The target was a plasmid stabilization protein from Coriobacteriales.

Target sequence: MAYAVELTEYAESFLLDNVTSERVLERIERSVEMLAEYPEAGPSYNPDYAAARPPFPCRYLPLSDTPFTLYYLTDDEAQLVTVFDIEWTAGDPRARFTFV

Starting antibody Fv, numbered sequentially along each chain: VH: QVQLKQSGPGLVQPSQSLSITCTVSGFPLTTDDVHWVRQSPGKGLEWLGVINSRNKISYNTPFTSRLSINKDNSKSQVFFKMNSLQSNDTAIYYCARALSWSKGGFDYWGQGTLVTVSA VL: DILLTQSPVILSVSPGERVSFSCRASQSVSKRLHWYQQRTNGSPRLLIKYAFFSVSGIPSRFSGSGSGTDFTLSINSVESEDIADYYCQQVQSSSPTFGAGTKLELK

Computed backbone of the complex, before any changes:
């Protein structure tokens, strides 16, 4: 059963501010849609990564044909995936999770 | 393939109710939103409301008191009802899909239902 | 509500000409502005999303630009199949609004 997917305003704003290629946008869109079918596709983010500790348990999905990584969480009760951050895969870890 | 099919044309007497059924295929109503928009010569394209993938409903403010949107996920049907029609409610009424996760616009539209409110 | 003002009301052009459609918002909508085409007796068709991304299947002659309050849809070489009405839509607010449209016609 497919999950609903949401992007937070922060994640959507990152996408609009930083994605300039239609192909990259389509790749992100397909990946978000894939998470609806496979919410556990991304590995669990290490909660003890000191350089960029997440505000809550989450998963990530590097998009290998783009410069971006999606950060998301799942709620099995609500059947919902929330993409709450998108960041440069090779970027400074301190840029992650700055929406707080 | 994504499709939205609407019930047929309507002739409505003043002060009566309008009912339109939008039957969708190619996507589940549990993952995407269905919006309602009308198009009239006087006001052009006018957003009426939405029922989202989690059954949350929002109406455009002028219509809040007379508009009701519901859906049946298992039948892939969205139901639009508007009460107390007047002649200025004469318009083409559309249902349209938007992806729940994105404000990326209405990417698929129904064929439209012409609603005429007779004098 | 956010008011979208489209200009001009009518564009009359010859095939092969470049044309531009203007949409101005009463307040910033960032890049949350979409463009639709509507042919006679047809439903609206999404052309450009987020001001500048073409939807899959849309001819490359269509392009969009702008951010904030001023937006442009362009056709770099008009074809006869492009005869239609064109609408902009903002989705910045919880209540989306549309412009009044610009009609494209051939001379």

All structures and binding changes described here were computed, not measured.

The first step was light F52Y in CDR-L2. All told, the variant was predicted to bind about as strongly as the starting design, which remained the template. Phe52 had only grazed target Val19 and Glu22. Tyr52 hydrogen-bonded to the backbone of target Val19 and rested against Thr20, but this closer contact brought no clear benefit.

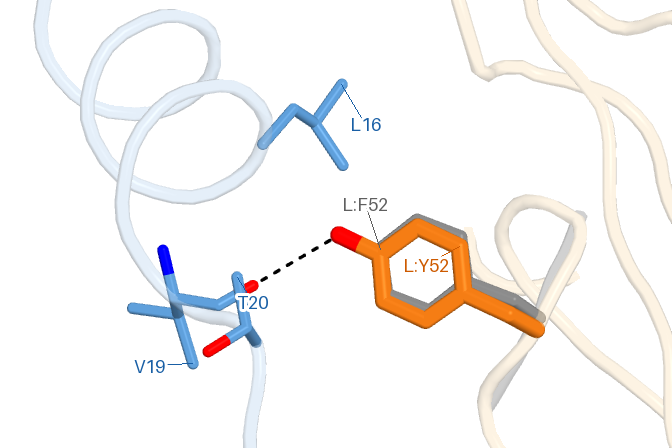
Light F52Y beside target Leu16, Val19 and Thr20, with the old side chain gray, the new one orange and the target's residues blue. In every panel, a dashed line is a polar contact in that particular model; the text goes by what most predictions agree on, which may be fewer bonds.

Next came light K49G, in the framework. Set against the template, its modelled binding was far inferior. Lys49 had formed a salt bridge with target Glu29, and the glycine variant could not be placed on the target with confidence. Losing the positive charge opposite that carboxylate was a likely cause, though glycine may also have loosened the adjoining CDR-L2.

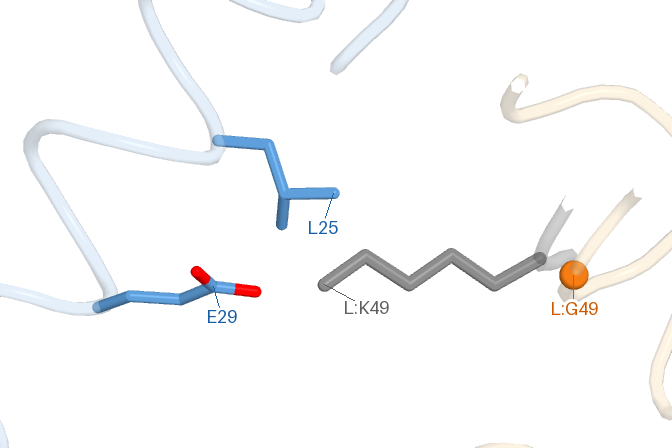
Light K49G with target Leu25 and Glu29.

After heavy S102Y in CDR-H3, predicted affinity stood above that of the template. Ser102 had made only glancing contact with target Glu12, whereas Tyr102 hydrogen-bonded to target Glu29. The longer side chain apparently carried a hydroxyl to a carboxylate that serine could not reach. This variant became the template.

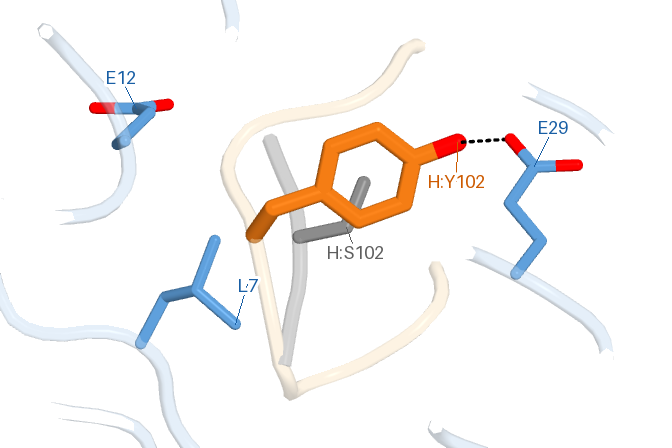
Heavy S102Y with target Leu7, Glu12 and Glu29.

The following step combined heavy R54P in CDR-H2 with light F53L in CDR-L2. Overall, the variant was expected to bind far more weakly and was dropped. In this template, heavy Arg54 had brushed target Glu6, Ala78 and Leu80, while light Phe53 lay against target Val19, Thr20, Ser21, Glu22 and Leu25. No reliable bound structure emerged for the variant, and this step alone could not separate the two mutations.

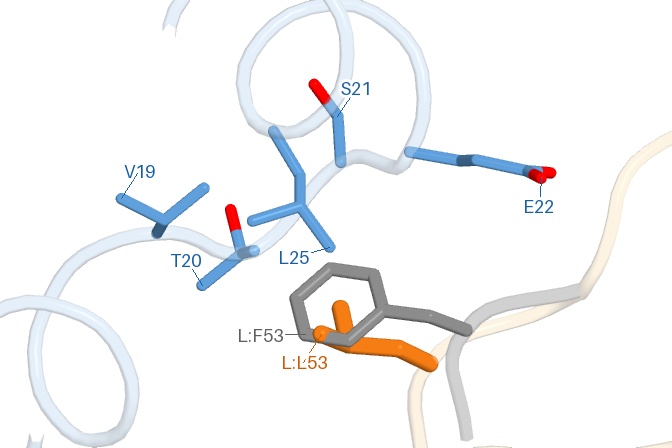
Light F53L with target Val19, Thr20, Ser21, Glu22 and Leu25.

Heavy W101Y in CDR-H3 was compared with the template, and its computed binding proved superior. Trp101 had nestled among target Val5, Glu6, Leu7, Glu29 and Val32, with a main-chain hydrogen bond to Leu7. Tyr101 kept all of this and added packing and a hydrogen bond with target Glu33. A phenol seemed well suited to a site with hydrophobic residues for the ring and a carboxylate for the hydroxyl. The mutation was carried forward.

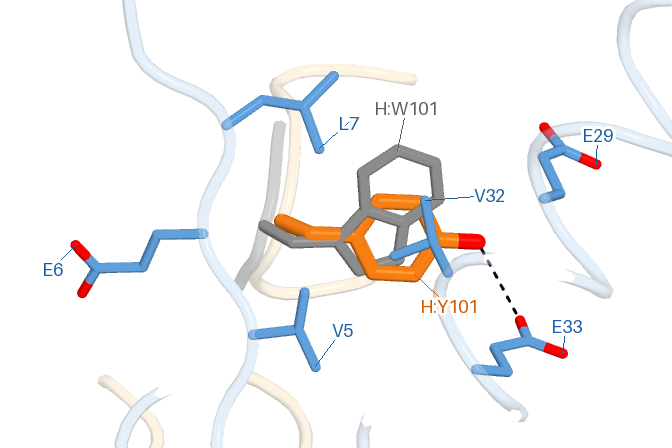
Heavy W101Y among target Val5, Glu6, Leu7, Glu29, Val32 and Glu33.

With heavy Y101G and the CDR-L2 mutation light S54T together, predicted affinity fell far below the template's. Gly101 kept the main-chain bond to target Leu7 but lost everything the ring and hydroxyl had supplied. Light Ser54 had hydrogen-bonded to target Glu22 through both backbone and side chain, whereas Thr54 hardly reached it. Either loss could have mattered, and new contact between light Phe53 and target Thr20 did not compensate.

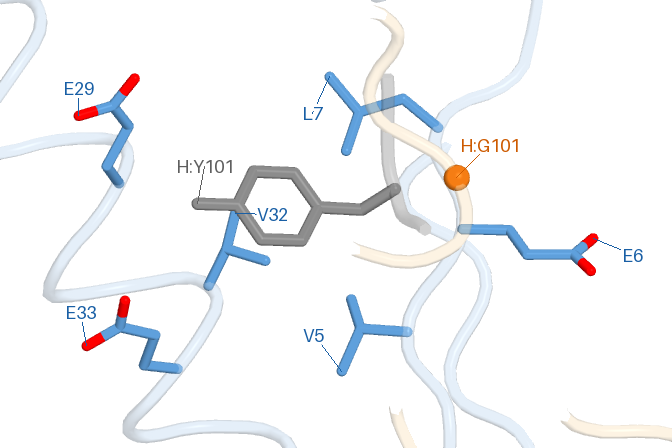
Heavy Y101G with target Val5, Leu7, Val32 and Glu33.

Heavy Y101F was then paired with light F53L. Altogether, this variant was predicted to bind much more weakly, and its position on the target was uncertain. The heavy mutation removed the hydroxyl that had bonded to target Glu33, and the light one removed the ring that had covered target Val19, Glu22 and Leu25. Neither was kept.

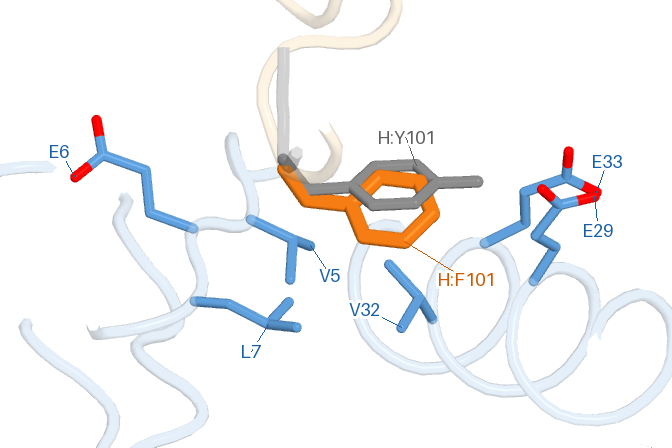
Heavy Y101F with target Val5, Leu7, Val32 and Glu33.

When heavy Y101R was set against the template, its modelled binding was far inferior. Arg101 formed a salt bridge with target Glu33 and still touched Leu7 and Val32. However, it gave up tyrosine's packing against target Val5, Glu6 and Glu29 and the main-chain bond to Leu7. Even in these acidic surroundings, a complementary charge appeared to be a poor substitute for the ring's fit.

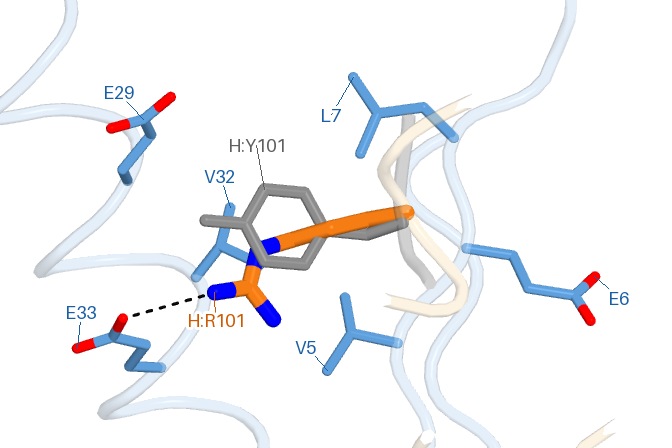
Heavy Y101R with target Val5, Leu7, Val32 and Glu33.

Light F53L on its own left expected affinity far below that of the template. Phe53 had lain across target Val19, Glu22 and Leu25, and with leucine there was no dependable model of the complex. Hydrophobicity alone seemed insufficient, perhaps because a branched side chain could not cover this patch as a flat ring did. This mutation could have been enough to explain both earlier pairs that contained it.

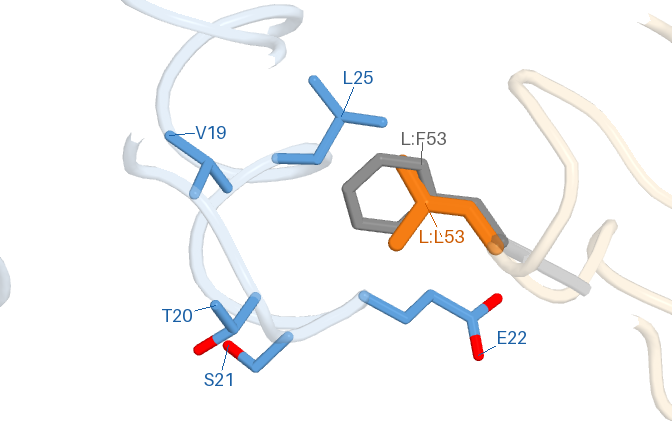
Light F53L beside target Val19, Glu22 and Leu25.

The next step joined light V29I in CDR-L1 with light P96Y in CDR-L3. All told, the variant was predicted to bind more strongly, and it became the template. Neither position had a steady contact with the target before or after, but heavy Lys103 gained a salt bridge with target Glu12. Altered packing within the antibody may have repositioned the loops, although neither mutation could be credited individually.

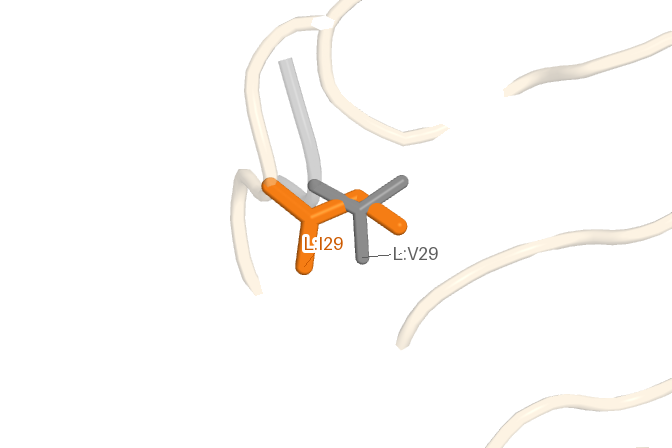
Light V29I, with no target residue near enough to be drawn.

Heavy S100T in CDR-H3 was weighed against this new template, and its computed binding was inferior. Ser100 had hydrogen-bonded to the backbone of target Val5, while Thr100 merely pressed against Val5 and Glu6. Neighbouring heavy Tyr101 gained packing with target Glu6 and Leu7 but lost both its hydrogen bond and its packing with Glu33. The extra methyl group probably nudged the loop out of its preferred position.

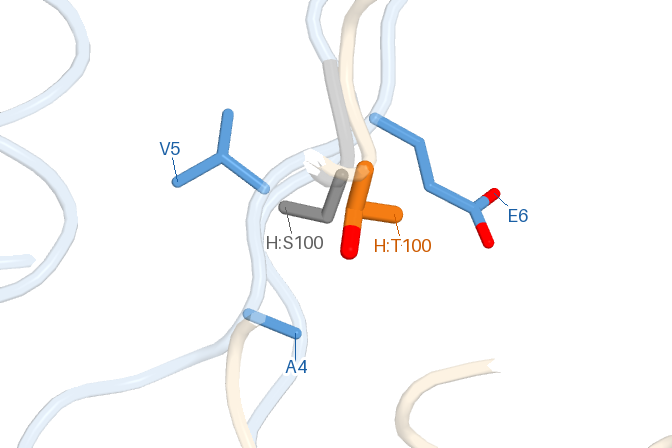
Heavy S100T with target Ala4, Val5 and Glu6.

Predicted affinity after light F53Y stood below the template's. Tyr53 still lay against target Glu22 and Leu25, but exchanged phenylalanine's packing with Val19 for a hydrogen bond to that residue's backbone. Retaining the ring may explain why the loss was smaller than with leucine, while the hydroxyl may have been costly to bury in a partly hydrophobic patch.

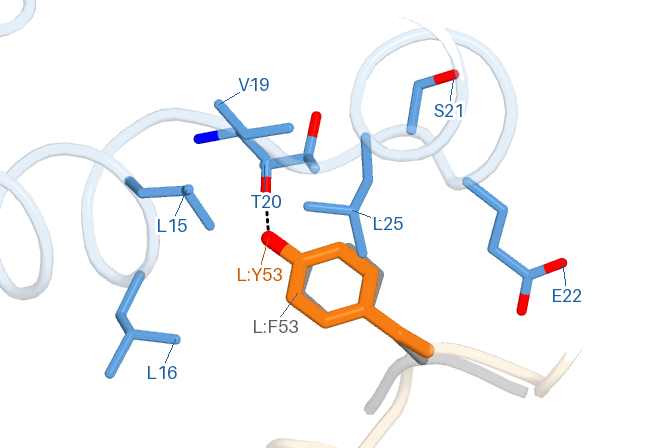
Light F53Y with target Val19, Thr20, Glu22 and Leu25.

Heavy R54N was tried together with heavy S100T. Overall, the variant was expected to bind far more weakly. In the template, Arg54 formed a salt bridge with target Glu6 and leaned on Leu80, whereas neither Asn54 nor Thr100 held a steady contact. Heavy Tyr101 lost its hydrogen bond to target Glu33 and its main-chain bond, which in this template went to Val5. Heavy Lys103 lost its salt bridge with target Glu12, although heavy Thr31 picked up contact with target Ala4. The drop exceeded that from S100T alone, suggesting that the long, charged arginine mattered.

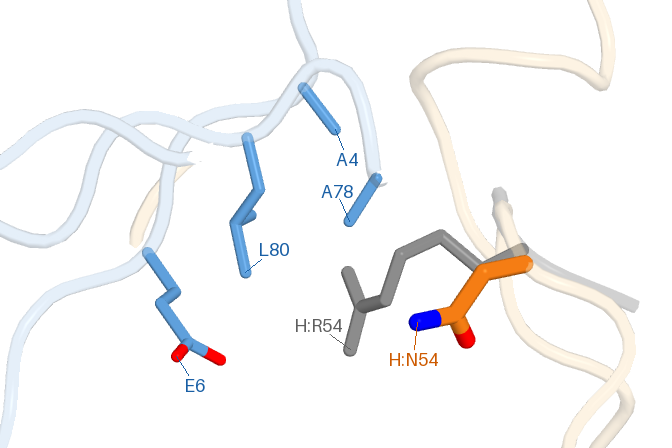
Heavy R54N with target Ala4, Glu6, Ala78 and Leu80.

Heavy N52K in CDR-H2 gave modelled binding practically indistinguishable from the template's, and was not adopted. Asn52 had no lasting contact with the target, and Lys52 only skimmed target Glu6. The added positive charge formed no salt bridge, which may be why it made little difference.

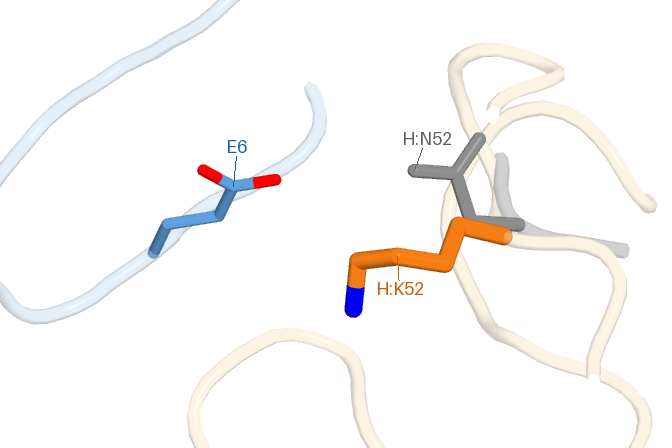
Heavy N52K with target Glu6.

After light S95P in CDR-L3, computed affinity stood roughly level with that of the template, which was retained. Neither serine nor proline engaged the target consistently, so the loop seemed to tolerate a more rigid residue here without profiting from it.

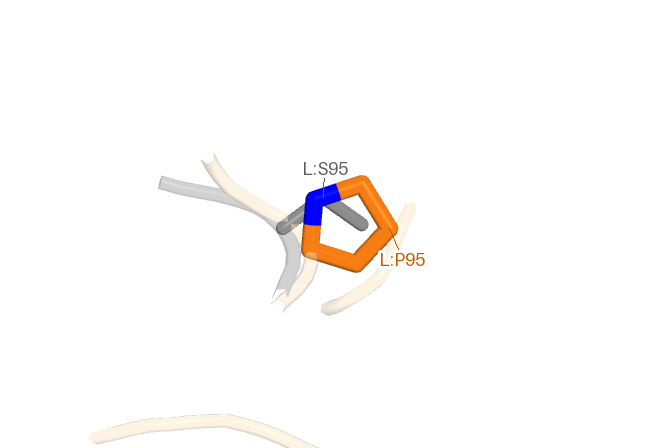
Light S95P, with no target residue close enough to show.

Heavy S100T was also combined with light V55E in CDR-L2. In sum, this variant was predicted to bind much more weakly. Thr100 scarcely touched target Val5, losing serine's hydrogen bond. Heavy Tyr101 gained packing with target Glu29 but lost its main-chain bond to Val5 and its packing with Glu33. Light position 55 had no steady contact as either residue, so its own contacts did not explain why the pair fared worse than S100T alone. An added negative charge may have been unwelcome near this acidic surface.

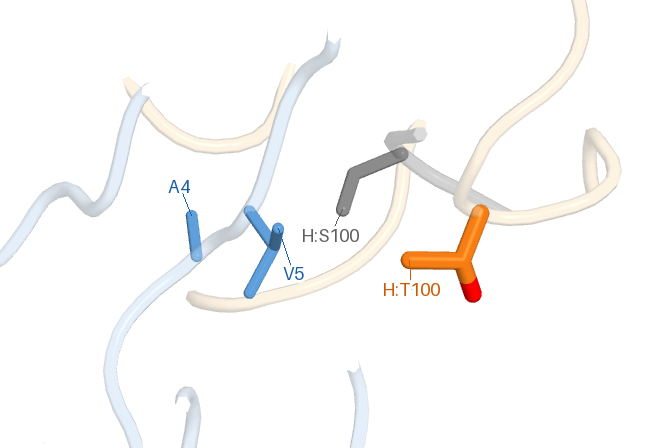
Heavy S100T with target Ala4 and Val5.

Heavy Y101F alone was set against the template, and its predicted binding was inferior. Phe101 sat against target Leu7 and Val32, but lacked tyrosine's hydrogen bond to Glu33, its main-chain bond to Val5 and its packing with both. Since only the hydroxyl had been removed, that group probably helped to seat the whole residue.

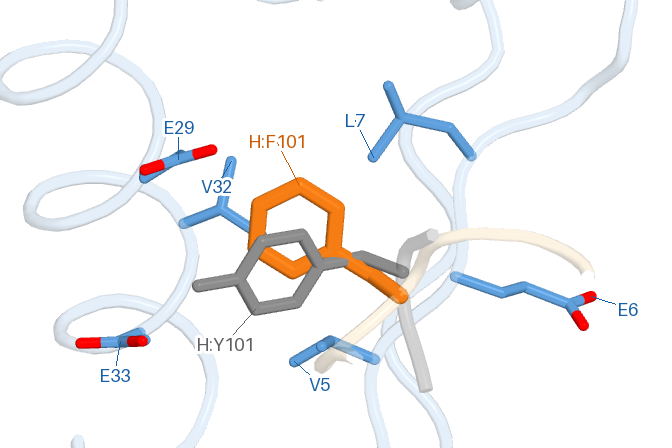
Heavy Y101F among target Val5, Leu7, Val32 and Glu33.

The best design overall carried heavy W101Y and S102Y with light V29I and P96Y. It was predicted to bind far better than the starting antibody, and its interface was modelled with confidence.

Final design: VH: QVQLKQSGPGLVQPSQSLSITCTVSGFPLTTDDVHWVRQSPGKGLEWLGVINSRNKISYNTPFTSRLSINKDNSKSQVFFKMNSLQSNDTAIYYCARALSYYKGGFDYWGQGTLVTVSA VL: DILLTQSPVILSVSPGERVSFSCRASQSISKRLHWYQQRTNGSPRLLIKYAFFSVSGIPSRFSGSGSGTDFTLSINSVESEDIADYYCQQVQSSSYTFGAGTKLELK

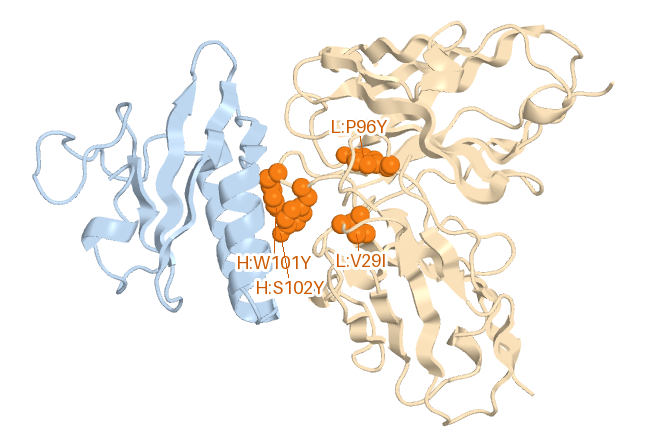
The whole final complex, with the target pale blue, the binder pale orange and the side chains that differ from the start as orange spheres.

Taken together, the predictions favored aromatic rings on the target's hydrophobic patches, with hydroxyls and positive charges facing its glutamates. In the heavy chain, that meant a small Ser100 against the backbone of target Val5, Tyr101 spanning target Val5, Val32 and Glu33, and Tyr102 reaching target Glu29. Heavy Arg54 and Lys103 paired with target Glu6 and Glu12, respectively. In the light chain, the predictions favored Phe53 across target Val19, Glu22 and Leu25, and Lys49 opposite target Glu29. Light Arg32 and Tyr50 engaged target Glu12 and Leu16, and light Ser54 bonded to target Glu22, though none of these was tested alone.

The changes to avoid were glycine, arginine or phenylalanine at heavy 101, threonine at heavy 100, leucine or tyrosine at light 53, and glycine at light 49. A new polar contact tended to improve predicted binding only when it came without sacrificing the packing already in place.